Side-chain replacements in a minibinder against a luciferase-like protein

The target is a luciferase-like domain-containing protein from Ktedonobacterales.

Target sequence, possibly a single domain: MVAHVLAAMSDDHQAVLEATRKQIASYGRLPFYASMFADADFPVGPDGTMSDELVNSLVISGTPEAIAARFGELLSSGLDELLVLPVAVKDAASERTQLARLIGQL

Starting binder: QSFRARLRDSLSSPEKYDEFIDDYVEKMKRYFGDIDEEKLKRYFRDPLKEVDTPEEKVPSVIFFLIFFFALYFFR

Here is the predicted structure of the unmutated complex.
């Protein structure tokens, strides 16, 4: 089975929150996605605003060691493949390279 | 063929996408047990109604999967 995750190569949690919100904010305004979020106990606000708790729930971030540990946990659940979509915080190219190296060493 | 490329190909016809959905849902049942199969199948179809172009359909499905796993399985 193939699963997808959103990940940010950063331990600056406020910066990760802001970057992730910017990348996915539009989905809070689409009826299907707003309904899915509400079903998970994260109803969106007026104009589709997604709460901090919701946004933080949707992204994996931290030190390289913490991210690798989390990816290892997910893969040990029986997944065939984990596909990672990066969230750029500071330098998109550098962060993608770091994520790719980390995934290649799992 | 990459997952993204396989997804794009499956979106080329309703029959191929139905096969992709059925296969993915069956795998979900095996790994995660008791799931609402009909609800999950609607989740693969309903977000596509909110996008206008074929190039937006692949990201819409990928983000649906990201959000679904994060909220229902990885929590």
């Amino acid at each position: 089975m193939v699963a997808h995750v959103l990940a940010a190569m950063s331990d600056d949690h406020q910066a990760v929150l802001e970057a992730t919100r910017k990348q996915i904010a539009s989905y809070g305004r689409l009826p299907f996605y707003a309904s899915m979020f509400a079903d998970a106990d994260f109803p969106v606000g007026p104009d589709g605003t997604m709460s901090d708790e919701l946004v933080n729930s949707l992204v994996i971030s931290g030190t390289p060691e913490a991210i690798a540990a989390r990816f290892g946990e997910l893969l040990s659940s029986g997944l065939d493949e984990l596909l990672v979509l990066p969230v750029a915080v500071k330098d998109a190219a550098s962060e993608r390279t770091q994520l790719a190296r980390l995934i290649g060493q799992l | 063929q990459s997952f993204r490329a396989r997804l794009r190909d499956s979106l080329s016809s309703p029959e191929k996408y139905d096969e992709f959905i059925d296969d993915y849902v069956e795998k979900m049942k095996r790994y995660f047990g008791d799931i609402d199969e009909e609800k999950l199948k609607r989740y693969f179809r309903d977000p596509l109604k909110e996008v206008d172009t074929p190039e937006e359909k692949v990201p819409s499905v990928i983000f649906f999967l990201i959000f679904f796993f994060a909220l229902y399985f990885f929590r």

Every structure and outcome here reflects how a prediction model sees the interface, and none comes from a laboratory measurement.

What does Y43K+F63M do to the starting binder, the first template, whose Y43 touches target F32 and hydrogen-bonds to target D39, and whose F63 lies against target I24, Y27 and L85? The mutant ranks worse. K43 keeps the F32 contact and forms a salt bridge with D39, but M63 reaches only Y27, and binder P47 leaves target Y33. Lost aromatic packing may be responsible, at either position.

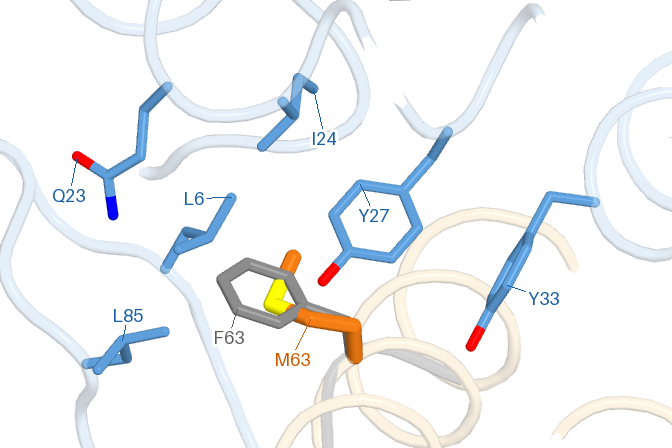
F63M among target I24, Y27 and L85, with the old side chain gray, the new one orange and target residues blue. Here and below, any dashes link polar atoms that lie close in one sampled model; some don't hold up in repeat predictions, and the text doesn't count them.

In the binder's fourth helix, F64 covers target F32 and M36, while F67 sits among target I24, Y27, Y33, M36, F37 and L58. How does F64L+F67L fare? The modelled interface deteriorates sharply. L64 trades F32 for Y33, and L67 no longer reaches I24 or Y27. Leucine is still hydrophobic, so this aromatic-rich patch probably calls for a particular shape as well.

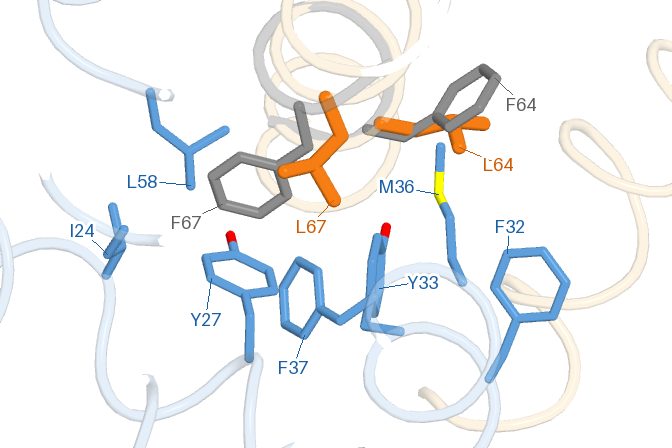
F64L and F67L beside target I24, Y27, F32, Y33 and M36.

What follows from I62N+F74V, given that binder I62 rests on target H4, and F74, in the binder's tail, contacts target A3, V5, L74 and L79 while its backbone hydrogen-bonds to target R70? By the model, this mutant is far less likely to bind. It cannot be placed reliably on the target, so its contacts are unknown. Both replacements remove nonpolar surface, a plausible cause.

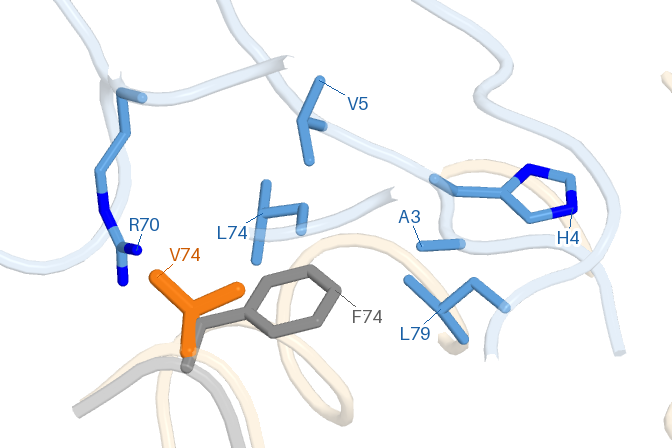
F74V with target A3, V5, R70, L74 and L79.

Binder K39 only grazes target D39, and binder I62 leans on target H4. What happens with K39E+I62K? It ranks far worse, and the model finds no dependable arrangement for the complex. Glutamate might repel D39, and lysine might be costly to bury near H4, but there are no reliable contacts to check either idea against.

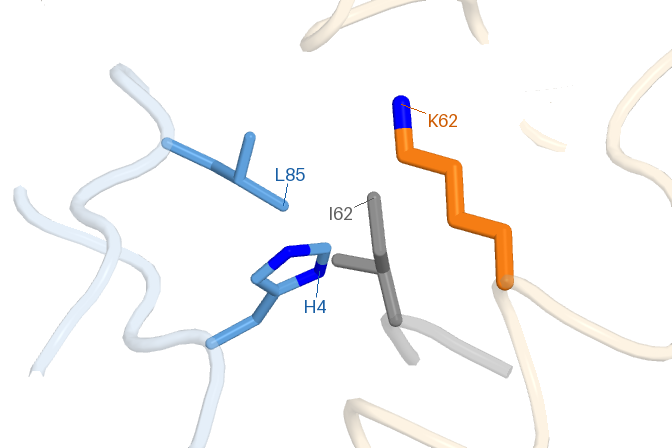
I62K next to target H4 and L85.

How does the model respond to P47A+I66V, where P47 in the binder's third helix touches target F32 and Y33, and binder I66 lies across target strand residues H4, V5, L6 and L85? The modelled interface improves greatly, and this mutant becomes the template. V66 keeps those partners, while A47 touches only F32. Binder E50, I62 and F63 gain target Y33, L85 and L6 respectively, although binder Y72 loses a hydrogen bond to the backbone of target M36. Removing proline may relax the helix, and valine may let its neighbors settle closer; the credit cannot be divided.

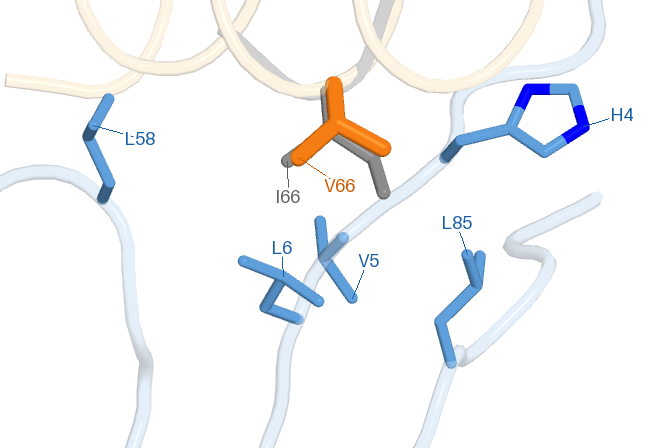
I66V against target H4, V5, L6 and L85.

What about F64D+L71Y, when binder F64 meets target F32, Y33 and M36, and binder L71 nestles among target F37, A40, F42, L54 and L58? Binding becomes far less likely by the model, which gives no trustworthy placement. Aspartate would put a charge on a nonpolar surface, and tyrosine may crowd the leucine's niche.

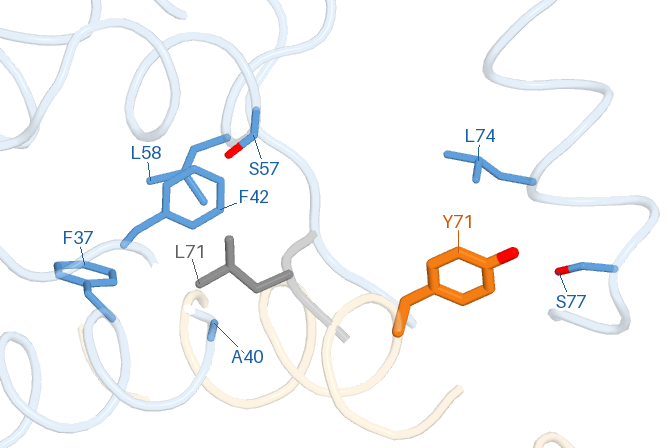
L71Y laid onto the template's pose, with target F37, A40, F42 and L58.

Binder I62 now contacts both H4 and L85 of the target, and binder K39 still brushes target D39. Where does K39R+I62E rank? Worse than the template. R39 has no lasting partner, and E62 keeps H4 but loses L85. New contacts from binder Y31 and L65 do not compensate, perhaps because a carboxylate is a poor neighbor for the target's leucine.

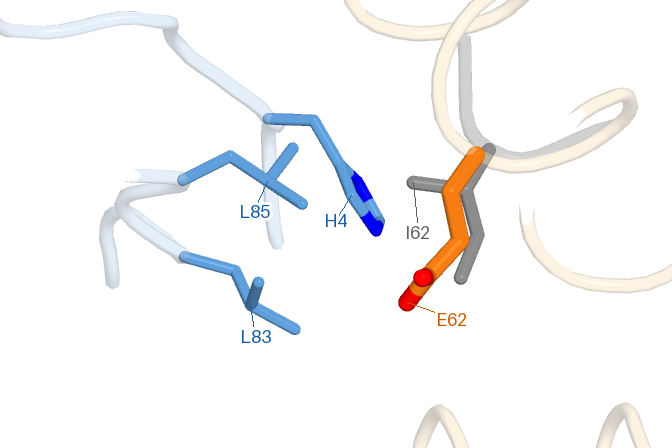
I62E near target H4, L83 and L85.

What comes of K39Y+L71I, which alters the binder's faint contact with target D39 and the leucine lodged among target F37, A40, F42, L54 and L58? The modelled interface deteriorates badly. Y39 hydrogen-bonds to D39, but I71 loses F42 and L54, and binder Y72 leaves target A40. Isoleucine branches closer to the backbone than leucine and may fit this pocket less well.

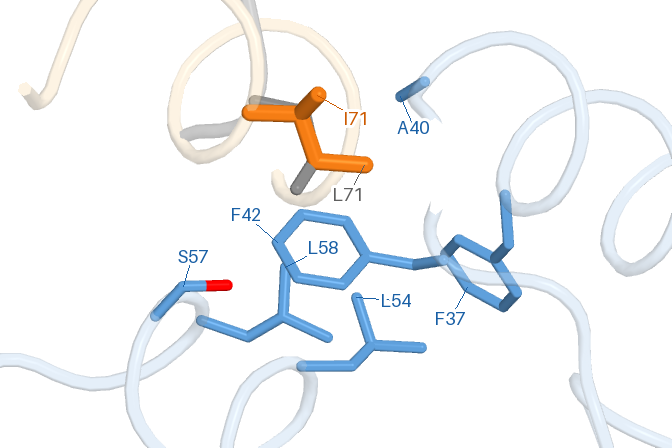
L71I among target F37, A40, F42, L54 and L58.

Binder Y31 touches target M1 and G78, and binder F63 touches target L6, I24, Y27 and L85. How does Y31V+F63M compare? It ranks better and is carried forward as the template. V31 keeps the tyrosine's partners, while M63 holds only L6 and Y27, so the contacts do not explain the gain. Since F63M also appears in a mutant that ranks worse, the benefit may come from V31 or depend on the surrounding sequence.

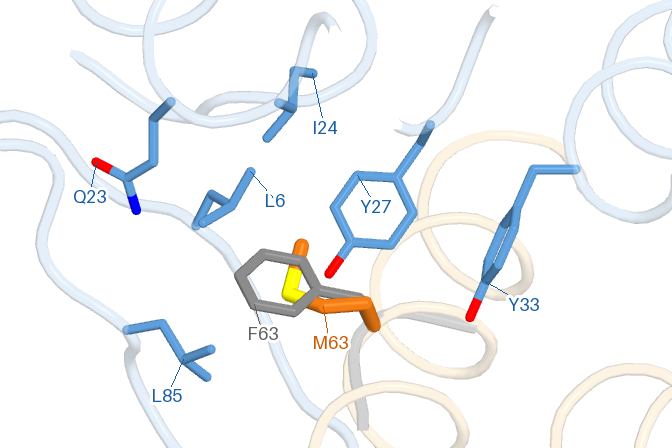
F63M with target L6, I24, Y27 and L85.

What is the effect of V31E+F32M in the binder's second helix, where V31 meets target M1 and G78 and the binder's own F32 meets target L79? The model finds this mutant less likely to bind. M32 retains L79, and E31 hydrogen-bonds to the backbone of M1 but sits near target D80. Repulsion between the acids may contribute, as may the loss of binder Y24's hydrogen bond to target V2.

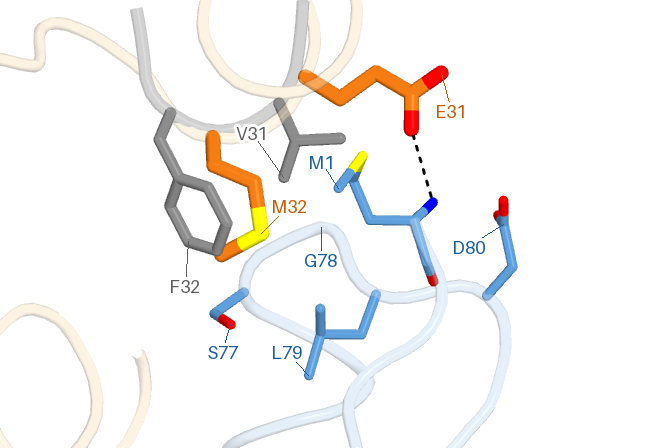
V31E and F32M beside target M1, G78, L79 and D80.

With binder A47 against target F32 and binder M63 against target L6 and Y27, what does A47P+M63R bring? A far worse ranking. P47 still touches F32 and R63 keeps only Y27, while binder E50 loses its hold on target L30 and F32. Proline may distort the helix that carries E50, and arginine's charge probably suits the nonpolar site poorly.

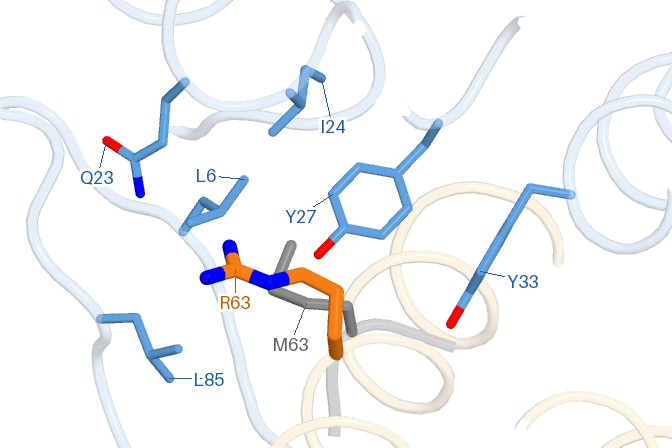
M63R among target L6, I24, Y27 and L85.

Binder F3 lies on target V2, H4 and L83, and binder M28 on target M1. What does the model make of F3M+M28N? Its interface deteriorates greatly. N28 stays on M1, but M3 reaches only H4. Binder Y24, V31 and F32 also lose contacts with target V2, G78 and L79, despite gains elsewhere. The original hydrophobic pair may steady this whole edge of the interface.

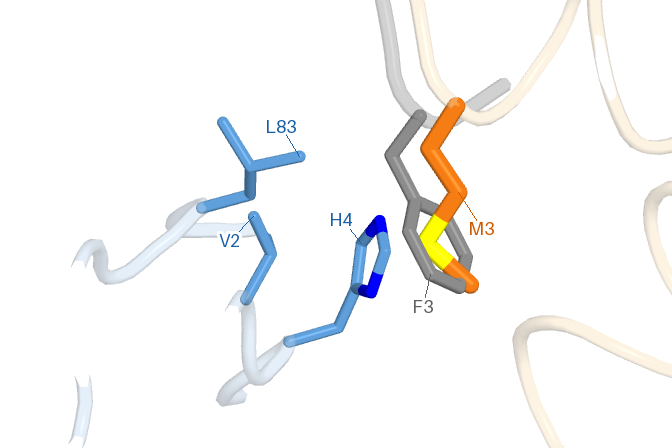
F3M with target V2, H4 and L83.

How does A47E+F67W turn out, given that binder A47 touches target F32 and binder F67 occupies the pocket of target I24, Y27, Y33, M36, F37 and L58? It is far less likely to bind, by the model. E47 keeps F32, and W67 keeps the pocket while adding target M50 and L54. However, binder S60 loses its hydrogen bonding to target Y33, and binder E50 leaves that ring too. The bulkier tryptophan may displace its neighbors, though E47 could share the blame.

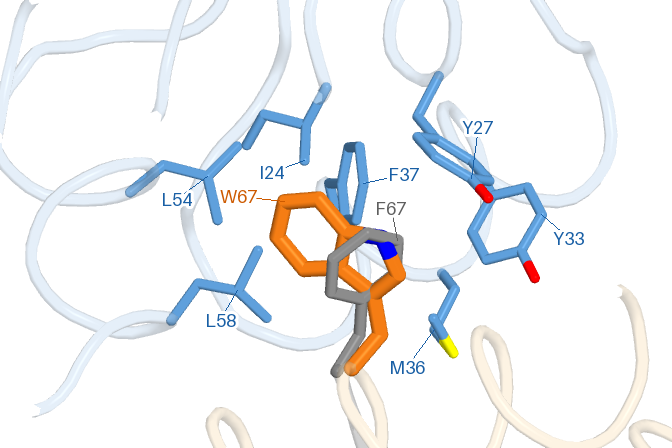
F67W among target Y27, Y33, F37, L54 and L58.

And D46V+A70Q, where binder D46 rests against target F32 and binder A70 against target L58? This mutant ranks far worse. V46 retains F32, but Q70 only skims target V5, S57, L58 and I60. Target D39 exchanges binder Y43 for K39 and Y72, and binder V66 loses target L85. A long polar side chain may not fit where alanine sits close to the target.

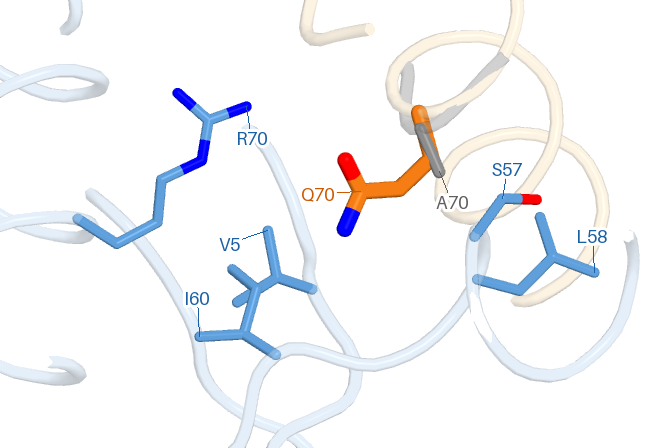
A70Q near target V5, S57, L58 and I60.

What happens under A47M+F74S, with binder A47 starting on target F32 and binder F74 among target A3, V5, L74 and L79? The modelled interface deteriorates. M47 adds target Y33, but S74 makes no consistent contact, and binder E50 loses target L30 and Y33. Serine is probably too small and polar to anchor the tail as the ring does.

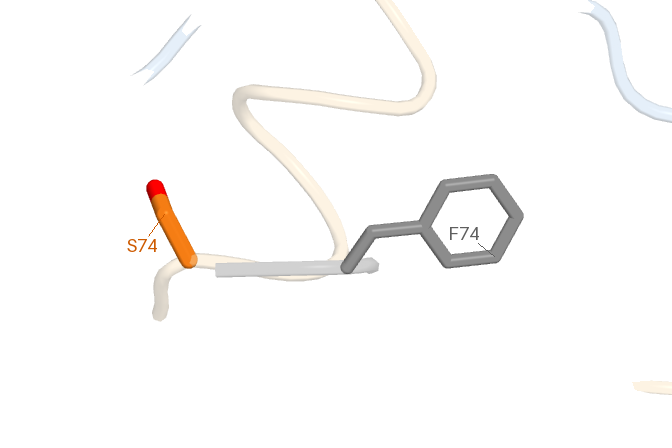
F74S, with the template laid onto the mutant's pose.

Binder D46 borders target F32, and binder I62 spans target H4 and L85. Where does D46E+I62V land? About level with the template, which is kept. E46 still touches F32, and V62 keeps H4 without L85. The mutants with asparagine, lysine or glutamate at binder position 62 all rank worse, so staying nonpolar may matter more there than reaching L85.

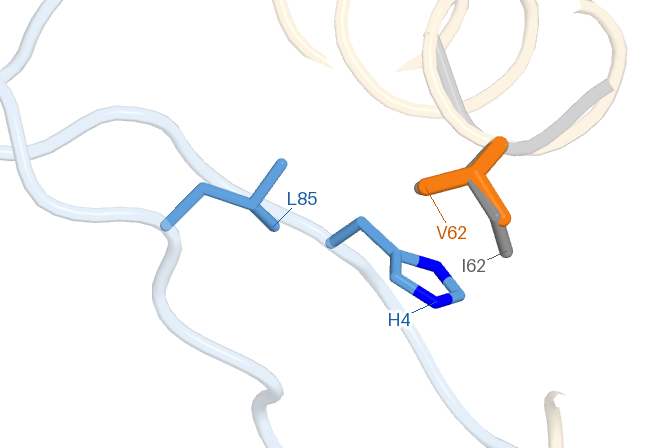
I62V beside target H4 and L85.

What does D46I+F67M do to the binder's aspartate beside target F32 and its ring in the pocket around target Y33, M36 and F37? Predicted binding becomes far less likely. I46 keeps F32, and M67 keeps the pocket except for M36. Binder Y43 and E50 lose their hydrogen bonds to target D39 and F32, although other contacts appear. Together with the leucine and tryptophan mutants, this suggests that the pocket suits phenylalanine's size and shape, though each carries a second replacement.

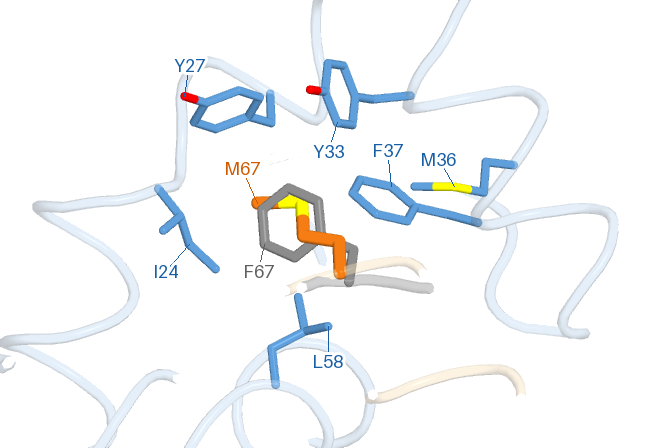
F67M among target I24, Y27, Y33, M36 and F37.

Near the binder's C-terminus, Y72 touches target A40, while R75 has only glancing contact with target A40, F42 and R70. How does Y72E+R75N fare? It ranks worse. E72 finds no stable partner, N75 merely brushes target S57, and binder Y24 loses its hydrogen bond to target V2. Giving up the tyrosine's packing is one possible cause.

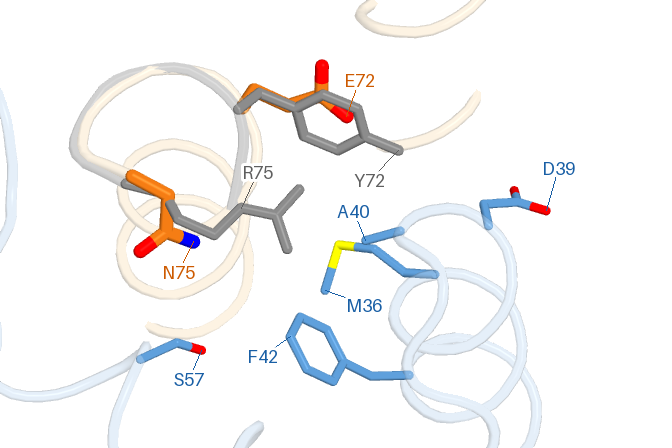
Y72E and R75N with target D39, A40, F42 and S57.

The best design overall carries Y31V+P47A+F63M+I66V. It ranks far better than the starting binder, and its interface is predicted with confidence.

Final sequence: QSFRARLRDSLSSPEKYDEFIDDYVEKMKRVFGDIDEEKLKRYFRDALKEVDTPEEKVPSVIMFLVFFFALYFFR

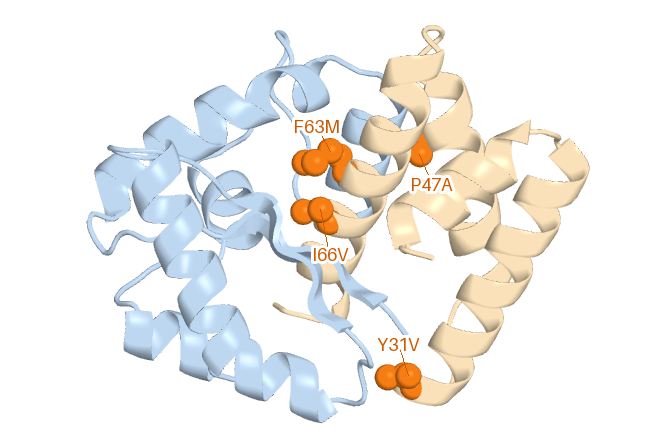
The whole final complex, with the target pale blue, the binder pale orange and the side chains that differ from the start as orange spheres.

What does this target want from a binder? Because the replacements come in pairs, preferences at single positions are inferences. The predictions favor a largely hydrophobic fourth helix, with F64 and F67 against the target's helical patch around Y33 and M36, and L71 beside target F37 and F42. Toward the target's strands they favor isoleucine or valine at binder position 62 and a compact V66, with nonpolar M63 nearby and a small A70 against target L58.

Around that core, the predictions favor binder F3 and F74 as aromatic anchors, M28 and V31 near target M1, and alanine at binder position 47. They also favor keeping the hydrogen bonds from binder Y24, Y43, E50 and S60 to target V2, D39, F32 and Y33 respectively. They disfavor charges at binder positions 62 to 64, an acid near target D80, smaller side chains in place of the aromatic anchors, and reshaping F67, A70 or L71, even when new contacts appear in exchange.